Client: A leucine on the target sits where two of my binder's helices meet its surface. The target is bacterial 3-deoxy-D-manno-octulosonate 8-phosphate phosphatase, KdsC.

Target sequence: MIKAVLLDIDGVLTNGKVIVDSQGNEFKSIDFKDIDAVFEMKRRGIKIGLLTGETTPITLFFKERFKPDFFYNGCKNKPAALAEIMEQSGISADEICYAGDGKYDIQIMKLVKYAASPANAIPEVKEISNILLERNGGDGCVWELMEKLQEKMNVH

My starting minibinder, 82 residues long: SPESEERLREQLGAYRRLIAIDRELVANGTVDPARANRAMIRMIKALAELQESFPPELMAELERDPIYQEYARRYAEWKARD

Modelled complex:
Amino acid sequence: MIKAVLLDIDGVLTNGKVIVDSQGNEFKSIDFKDIDAVFEMKRRGIKIGLLTGETTPITLFFKERFKPDFFYNGCKNKPAALAEIMEQSGISADEICYAGDGKYDIQIMKLVKYAASPANAIPEVKEISNILLERNGGDGCVWELMEKLQEKMNVH
Amino acid sequence: SPESEERLREQLGAYRRLIAIDRELVANGTVDPARANRAMIRMIKALAELQESFPPELMAELERDPIYQEYARRYAEWKARD
Repeated sequence: MIKAVLLDIDGVLTNGKVIVDSQGNEFKSIDFKDIDAVFEMKRRGIKIGLLTGETTPITLFFKERFKPDFFYNGCKNKPAALAEIMEQSGISADEICYAGDGKYDIQIMKLVKYAASPANAIPEVKEISNILLERNGGDGCVWELMEKLQEKMNVH
Repeated sequence: SPESEERLREQLGAYRRLIAIDRELVANGTVDPARANRAMIRMIKALAELQESFPPELMAELERDPIYQEYARRYAEWKARD
């Protein structure tokens, strides 16, 4: 049974790209299906975590827009964040799904029972994943993840 | 060098601690799930403290050490469970 879904931001909630203008302003896109999926999982009692290595102002927008139960920005040590989440919530590693796409996701993905990757994740991340998503990051992969996890959330 | 030997010793000490935690995890996994979860939290914290800053030039020496090999075997077995 899943009790928490933890998500990397870039490459999962986004396509892993950033648009930059001549003044250095950064722009990212979010798929509304993924917003809907996060709130549906929260409505079903799933704890939502966002873990990002980024500290730019746009990461605070993700915090405010998704209203996660756990939020870690500037996070280069995602296993440490996992331990804190488990301690605070009482949730065990076998009740956690982590979705990641890049090299900084590998260690935390090896520590949770459910490791998910979008279609455009790097090969090493896909190799350690037990949930391989067909959608790309930022293109509905979190909505697809929710669909694949439904049996694990709705136990009769 | 003495500096290299100390770094290797410290790293192997960390693997010894991880092996001890894994023994506790295995002993309590199905019998005492709450104790097993607390051991898992301690293991994750200890893994998080293992810096990937270990000198690459010492990796061959580390990989030949029986303590590292035992750690690596237990880690692989843990990942294969379920």

Consultant: That is the target's Leu111, touched by Ile44 from binder helix 2 and Trp78 from helix 4. Every structure and binding effect we discuss is inferred by computation, not observed.

Client: Binder Asn37 rests on target Ser92, and binder Tyr75 on target Lys110. Should we expect N37G+Y75W to improve things?

Consultant: No, expect a decline. No reliable binding arrangement emerges. Glycine may destabilize helix 2, though the bulkier tryptophan could also be responsible.

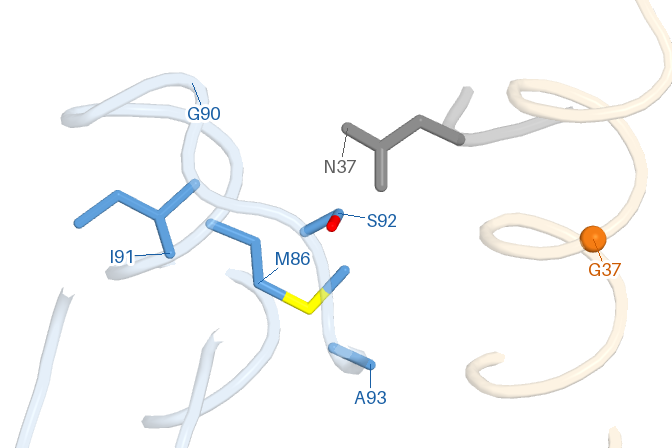
N37G overlaid on the earlier pose near target Ile91 and Ser92, with the old side chain gray, the new orange and target residues blue. Throughout, dashed lines are the polar contacts of just the one model drawn; the text goes by what most predictions agree on, which may be fewer bonds.

Client: Binder Lys45 touches target Ala83 and forms a salt bridge with Glu87. Is N37G+K45A stronger or weaker?

Consultant: Weaker, by prediction, with no dependable placement. Alanine cannot keep the charge pairing, but the glycine may contribute too.

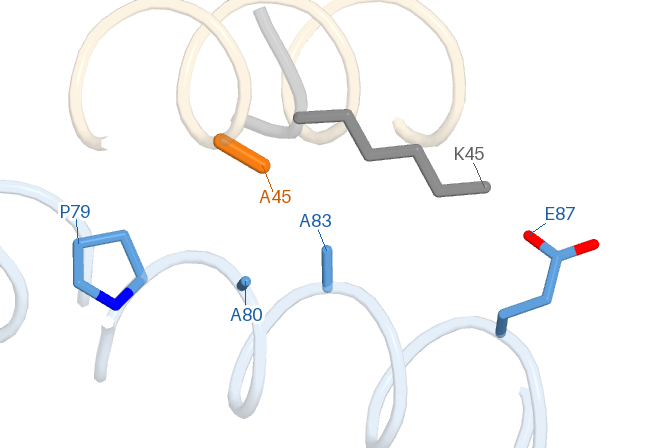
K45A beside target Ala83 and Glu87.

Client: Binder Leu47 grazes target Leu111, while its neighbor Ala48 meets target Pro79 and Ala80 and has a backbone hydrogen bond with Asn77. Could L47I+A48P cost some grip?

Consultant: Yes, the predicted grip loosens, and the docking is uncertain. Proline lacks the amide hydrogen a helix uses, so it may distort helix 2.

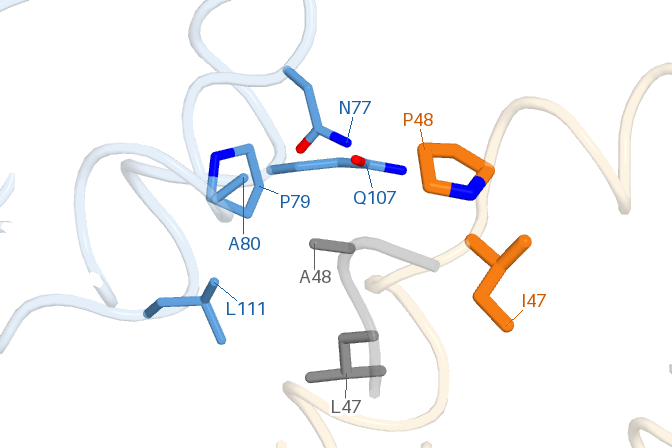
L47I+A48P overlaid on the earlier pose, near target Asn77, Pro79 and Leu111.

Client: Binder Tyr75 and Lys79 both lean on target Lys110, and Lys79 hydrogen-bonds to its backbone. Should Y75I+K79M help?

Consultant: No, expect a steep decline, with no trustworthy pose. Methionine's side chain cannot donate that bond, which may be part of the cost.

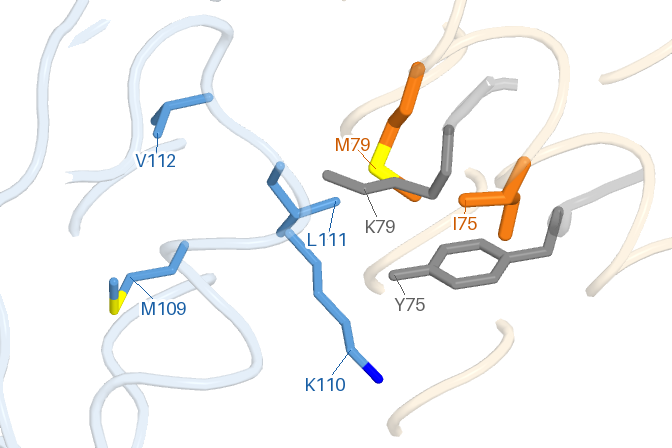
Y75I+K79M overlaid on the earlier pose, near target Lys110 and Leu111.

Client: Binder Met40 brushes target Met86, and binder Ala48 sits against target Pro79. Would you call M40Q+A48T stronger or weaker?

Consultant: Weaker, as modelled, and its contacts are unresolved. Both substitutions add polarity to a largely nonpolar face, a possible penalty.

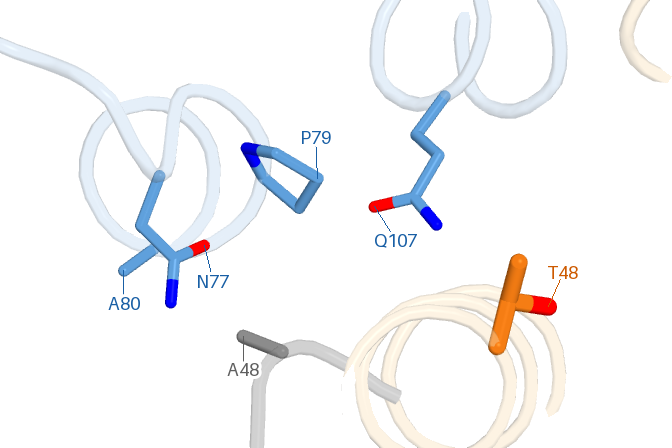
A48T overlaid on the earlier pose, near target Asn77, Pro79 and Ala80.

Client: Binder Ala46 has no lasting target contact, and Tyr75 lies on target Lys110. Could A46L+Y75R loosen the grip?

Consultant: No, the predicted grip tightens greatly, and this mutant becomes the incumbent, the design we build on. Leu46 has no steady partner, and Arg75 only skims target Lys110 and Leu111. Elsewhere, binder Met40 and Trp78 gain packing against target Ala93, and binder Lys79 bonds to target Met109's backbone. The binder may seat better overall, but neither substitution can take sole credit.

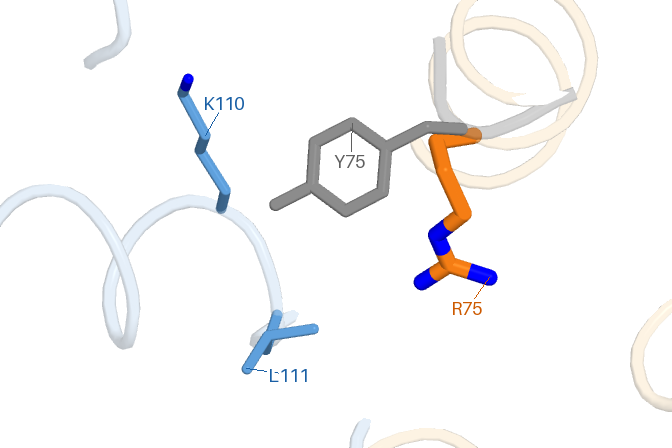
Y75R near target Lys110 and Leu111, with the old binder overlaid on the new pose.

Client: On helix 2, Ala34 has no regular partner and Gln51 touches target Gln107. Should we expect a gain from A34R+Q51N?

Consultant: No, expect a large decline. Without a credible pose, I cannot tell whether the added charge or the shorter amide is responsible.

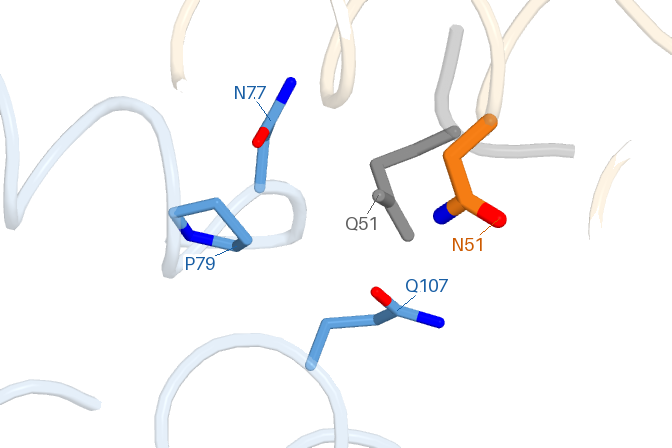
Q51N beside target Asn77, Pro79 and Gln107.

Client: K45Y+Q51R replaces the binder's partners for target Glu87 and Gln107. Stronger or weaker?

Consultant: Much weaker, by prediction, with no settled placement. Tyrosine gives up the salt bridge, and arginine may fit poorly beside Gln107.

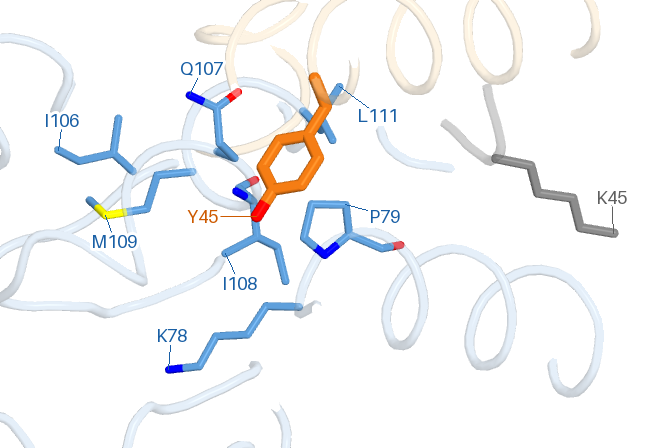
K45Y overlaid on the earlier pose, with target Pro79, Gln107 and Leu111.

Client: Binder Ala48 meets target Asn77, Pro79 and Ala80, while binder Arg75 skims target Lys110 and Leu111. Could A48T+R75I cost grip?

Consultant: Yes, the computed grip loosens sharply, leaving the contacts uncertain. Both newcomers branch at the beta carbon, which helices tend to disfavor, but their effects cannot be separated.

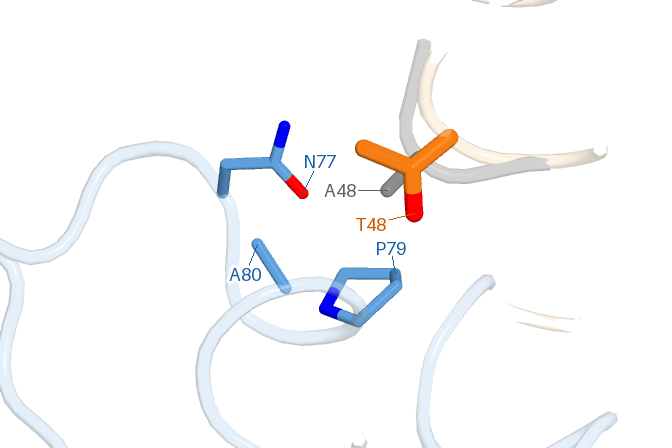
A48T beside target Asn77, Pro79 and Ala80.

Client: Binder Asn37 touches target Ser92, while Pro55, in a binder loop, has no stable contact. Should N37S+P55L improve it?

Consultant: No, expect a marked decline and no clear docking. Serine may be too short, or the loop may need proline's rigidity.

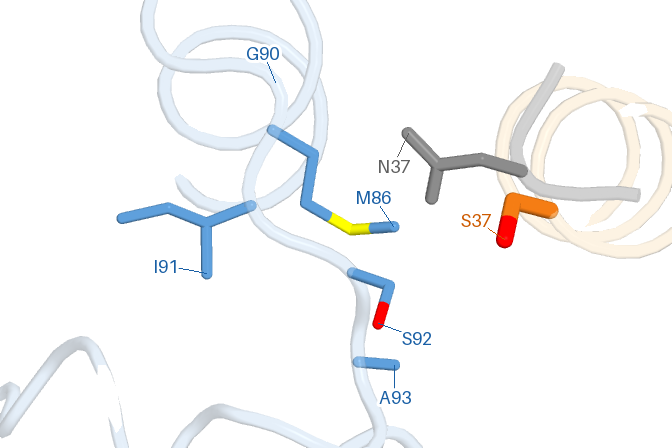
N37S beside target Ile91, Ser92 and Ala93.

Client: N37S+L47Y alters that Ser92 contact and the binder's light touch on target Leu111. Stronger or weaker?

Consultant: Far weaker, as modelled, with no reliable arrangement. Every mutant replacing Asn37 so far falls behind, suggesting it matters, although it never changes alone.

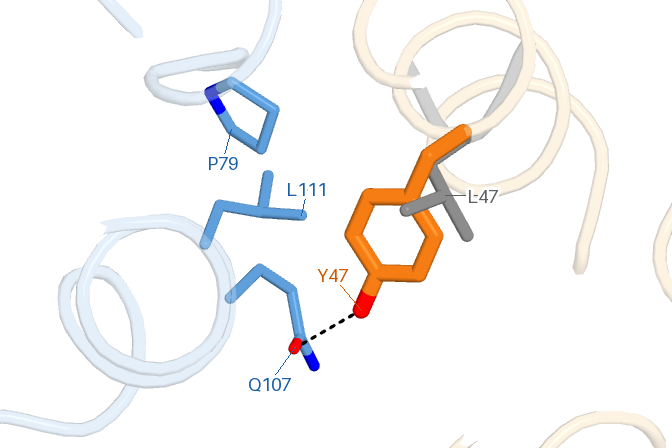
L47Y beside target Pro79, Gln107 and Leu111.

Client: Binder Trp78 lies against target Ala93, Leu111, Val112 and Lys113, with a hydrogen bond to Asp94 and a backbone bond with Lys113. Could N37A+W78A, which also changes Ser92's partner, cost grip?

Consultant: Yes, the predicted grip loosens severely, and no convincing pose remains. Alanine probably leaves the broad tryptophan site empty.

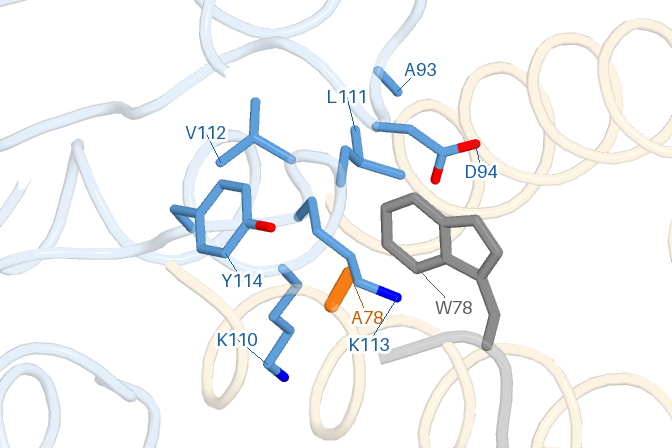
W78A overlaid on the earlier pose, near target Ala93, Asp94 and Lys113.

Client: Q51N+W78Y shortens the amide touching target Gln107 and puts another aromatic in that tryptophan site. Should we expect improvement?

Consultant: No, expect a large drop, with placement unresolved. Tyrosine may reproduce neither the indole's breadth nor its bonding geometry with target Asp94.

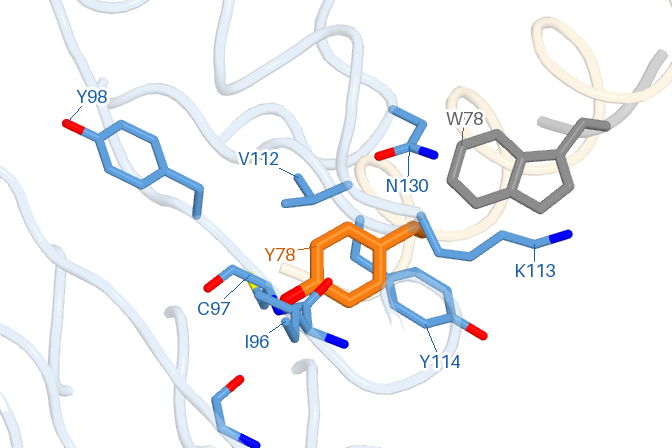
W78Y overlaid on the earlier pose, with target Val112, Lys113 and Tyr114.

Client: Arg16, on binder helix 1, has no lasting contact, and Gln51 rests on target Gln107. Is R16D+Q51N stronger or weaker?

Consultant: Stronger, by prediction, and both substitutions join the incumbent. Asn51 keeps the packing and adds a hydrogen bond to Gln107, while binder Glu52 gains one to target Asn77. Asp16 has no steady partner. The shorter amide may suit this polar edge, but Q51N also appears in two losing mutants, so its companion seems to matter.

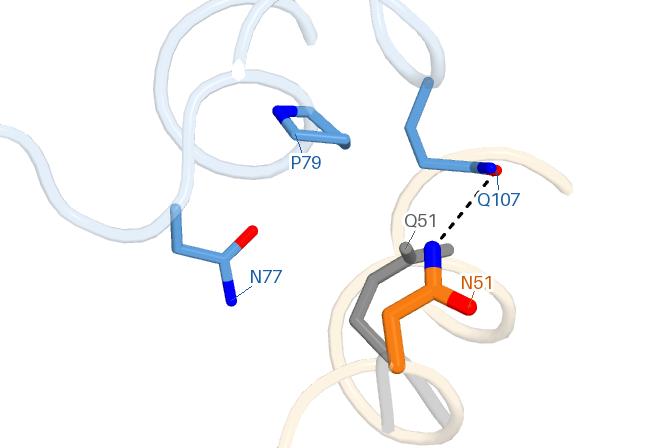
Q51N beside target Asn77, Pro79 and Gln107.

Client: Neither Gln11 on binder helix 1 nor Met59 on helix 3 consistently touches the target. Could Q11L+M59Q cost grip?

Consultant: No, the modelled grip tightens, making this the incumbent. Neither new residue engages the target, yet binder Met43 now meets target Leu111, binder Arg75 bonds to that leucine's backbone, and binder Asn51 bonds to target Asn77. Binder Lys45, Trp78 and Lys79 lose packing against target Ala83, Leu111 and Lys110, respectively. The effect is presumably indirect, and the contacts do not reveal its cause.

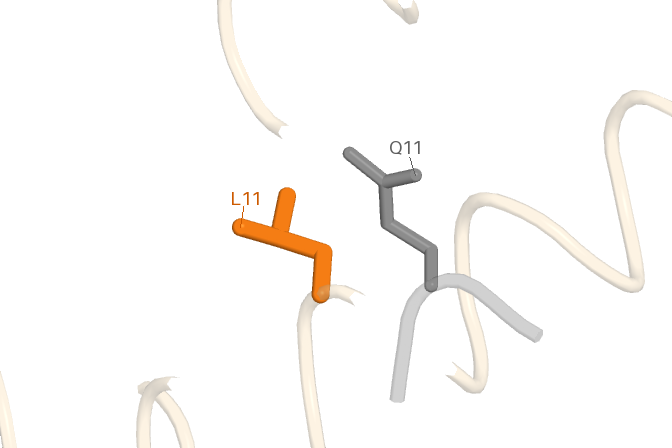
Q11L with the old binder overlaid on the new pose and no target residue near enough to draw.

Client: Binder Leu47 now covers target Pro79, Gln107 and Leu111, and binder Trp78 still bonds to target Asp94. Should L47I+W78Y help?

Consultant: No, expect a steep decline. Ile47 loses Gln107, and Tyr78 holds no steady contact. Binder Arg75 loses its backbone bond and sits near the like-charged target Lys110, while binder Lys79 trades target Met109's backbone for Lys110's. Binder Pro56 picks up target Tyr104, but binder Met40 leaves Leu111. Losing the tryptophan anchor plausibly unsettles helix 4.

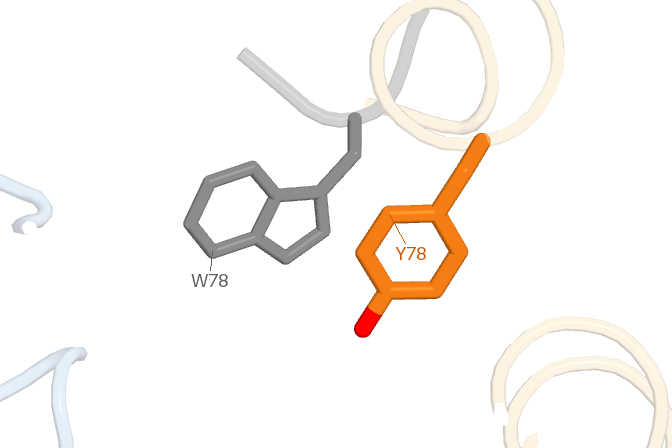
W78Y with the old binder overlaid on the new pose and no target residue near enough to draw.

Client: Binder Ile44 nestles among target Pro79, Leu82, Ala83, Met86 and Leu111, next to Leu47's patch. Is I44L+L47R stronger or weaker?

Consultant: Weaker, as computed. Leu44 misses Pro79 and Met86, and Arg47 exchanges its packing for a hydrogen bond to target Gln107. Binder Met43 loses target Leu111, and binder Ala48 loses target Asn77 and Pro79. The new polar bond apparently cannot repay the lost nonpolar fit.

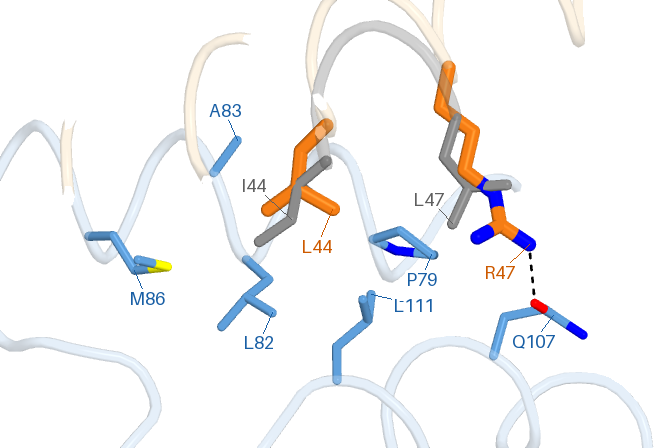
I44L+L47R among target Pro79, Met86, Gln107 and Leu111.

Client: Binder Leu47 and Ala48 share target Pro79 and reach target Leu111 and Asn77, respectively. Could L47W+A48V cost grip?

Consultant: No, the predicted grip stays about the same, and the incumbent stands. Trp47 touches target Pro79 and Gln107 but not Leu111, and Val48 meets Asn77, Pro79 and Ala80 without the backbone bond. Binder Met43 and Ile44 lose target Leu111 and Met86, respectively, and Asn51 loses its bond to Asn77. Extra bulk may offset those losses, so branching at 48 is evidently tolerable here.

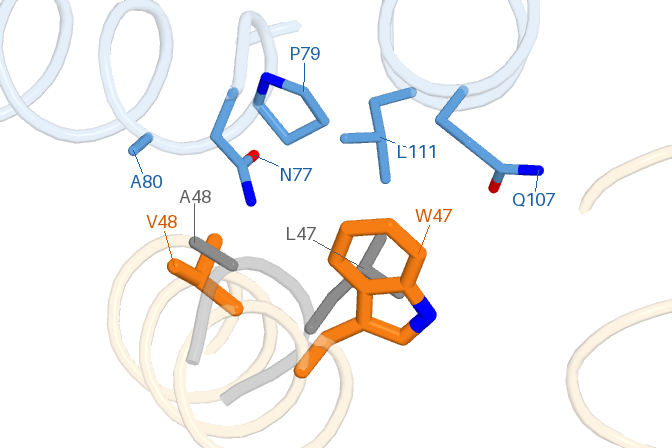
L47W+A48V beside target Asn77, Pro79, Ala80 and Gln107.

Client: Binder Arg75 bonds to the target backbone at Leu111, and Lys79 does so at Met109 and Val112. Should R75L+K79R improve the binder?

Consultant: No, expect a decline. Leu75 rests on target Lys110 and Leu111 but forfeits the bond. Arg79 keeps lysine's bonds, adds backbone bonds with target Ile128 and Lys113, and touches Lys110. Losing Arg75 may outweigh those gains, though the contacts alone do not settle it.

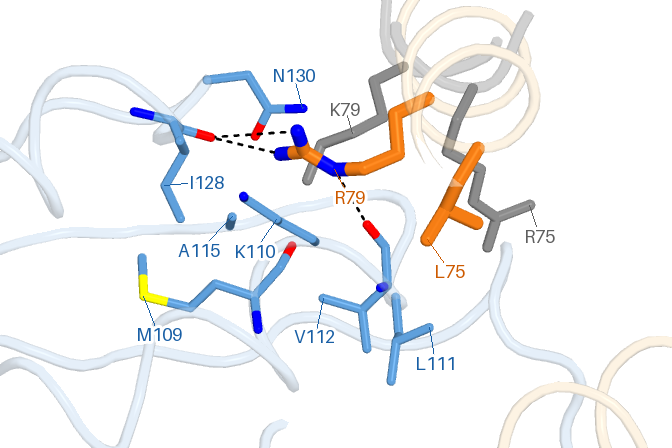
R75L+K79R beside target Met109, Lys110, Leu111, Val112 and Ile128.

Client: Which design comes out best overall?

Consultant: The one carrying Q11L+R16D+A46L+Q51N+M59Q+Y75R. It is predicted to bind far better than the start, with a confidently modelled interface.

Its sequence: SPESEERLRELLGAYDRLIAIDRELVANGTVDPARANRAMIRMIKLLAELNESFPPELQAELERDPIYQEYARRRAEWKARD

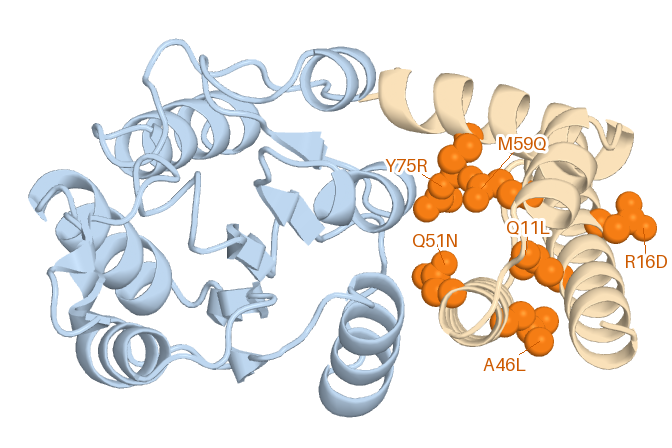
The final complex, with the target pale blue, the binder pale orange and side chains that differ from the start as orange spheres.

Client: What does this target want from a binder?

Consultant: The predictions favor a nonpolar helix 2 face, with Ile44 amid Met40, Ile41, Met43, Leu47 and Ala48, covering target Pro79, Leu82, Ala83, Met86 and Leu111. Around it they favor polar partners: binder Asn37 at target Ser92, Lys45 at target Glu87, Asn51 at target Asn77 and Gln107, and Glu52 at Asn77. On helix 4, they favor Trp78 between target Ala93, Asp94, Val112 and Lys113, with the long donors Arg75 and Lys79 reaching the target backbone.

They lean against shrinking Trp78, replacing Asn37 or Lys45, putting glycine or proline in helix 2, adding charge to the nonpolar face, and making position 75 nonpolar. Positions away from the interface also deserve attention. Because the substitutions come in pairs, each single-position preference remains an inference.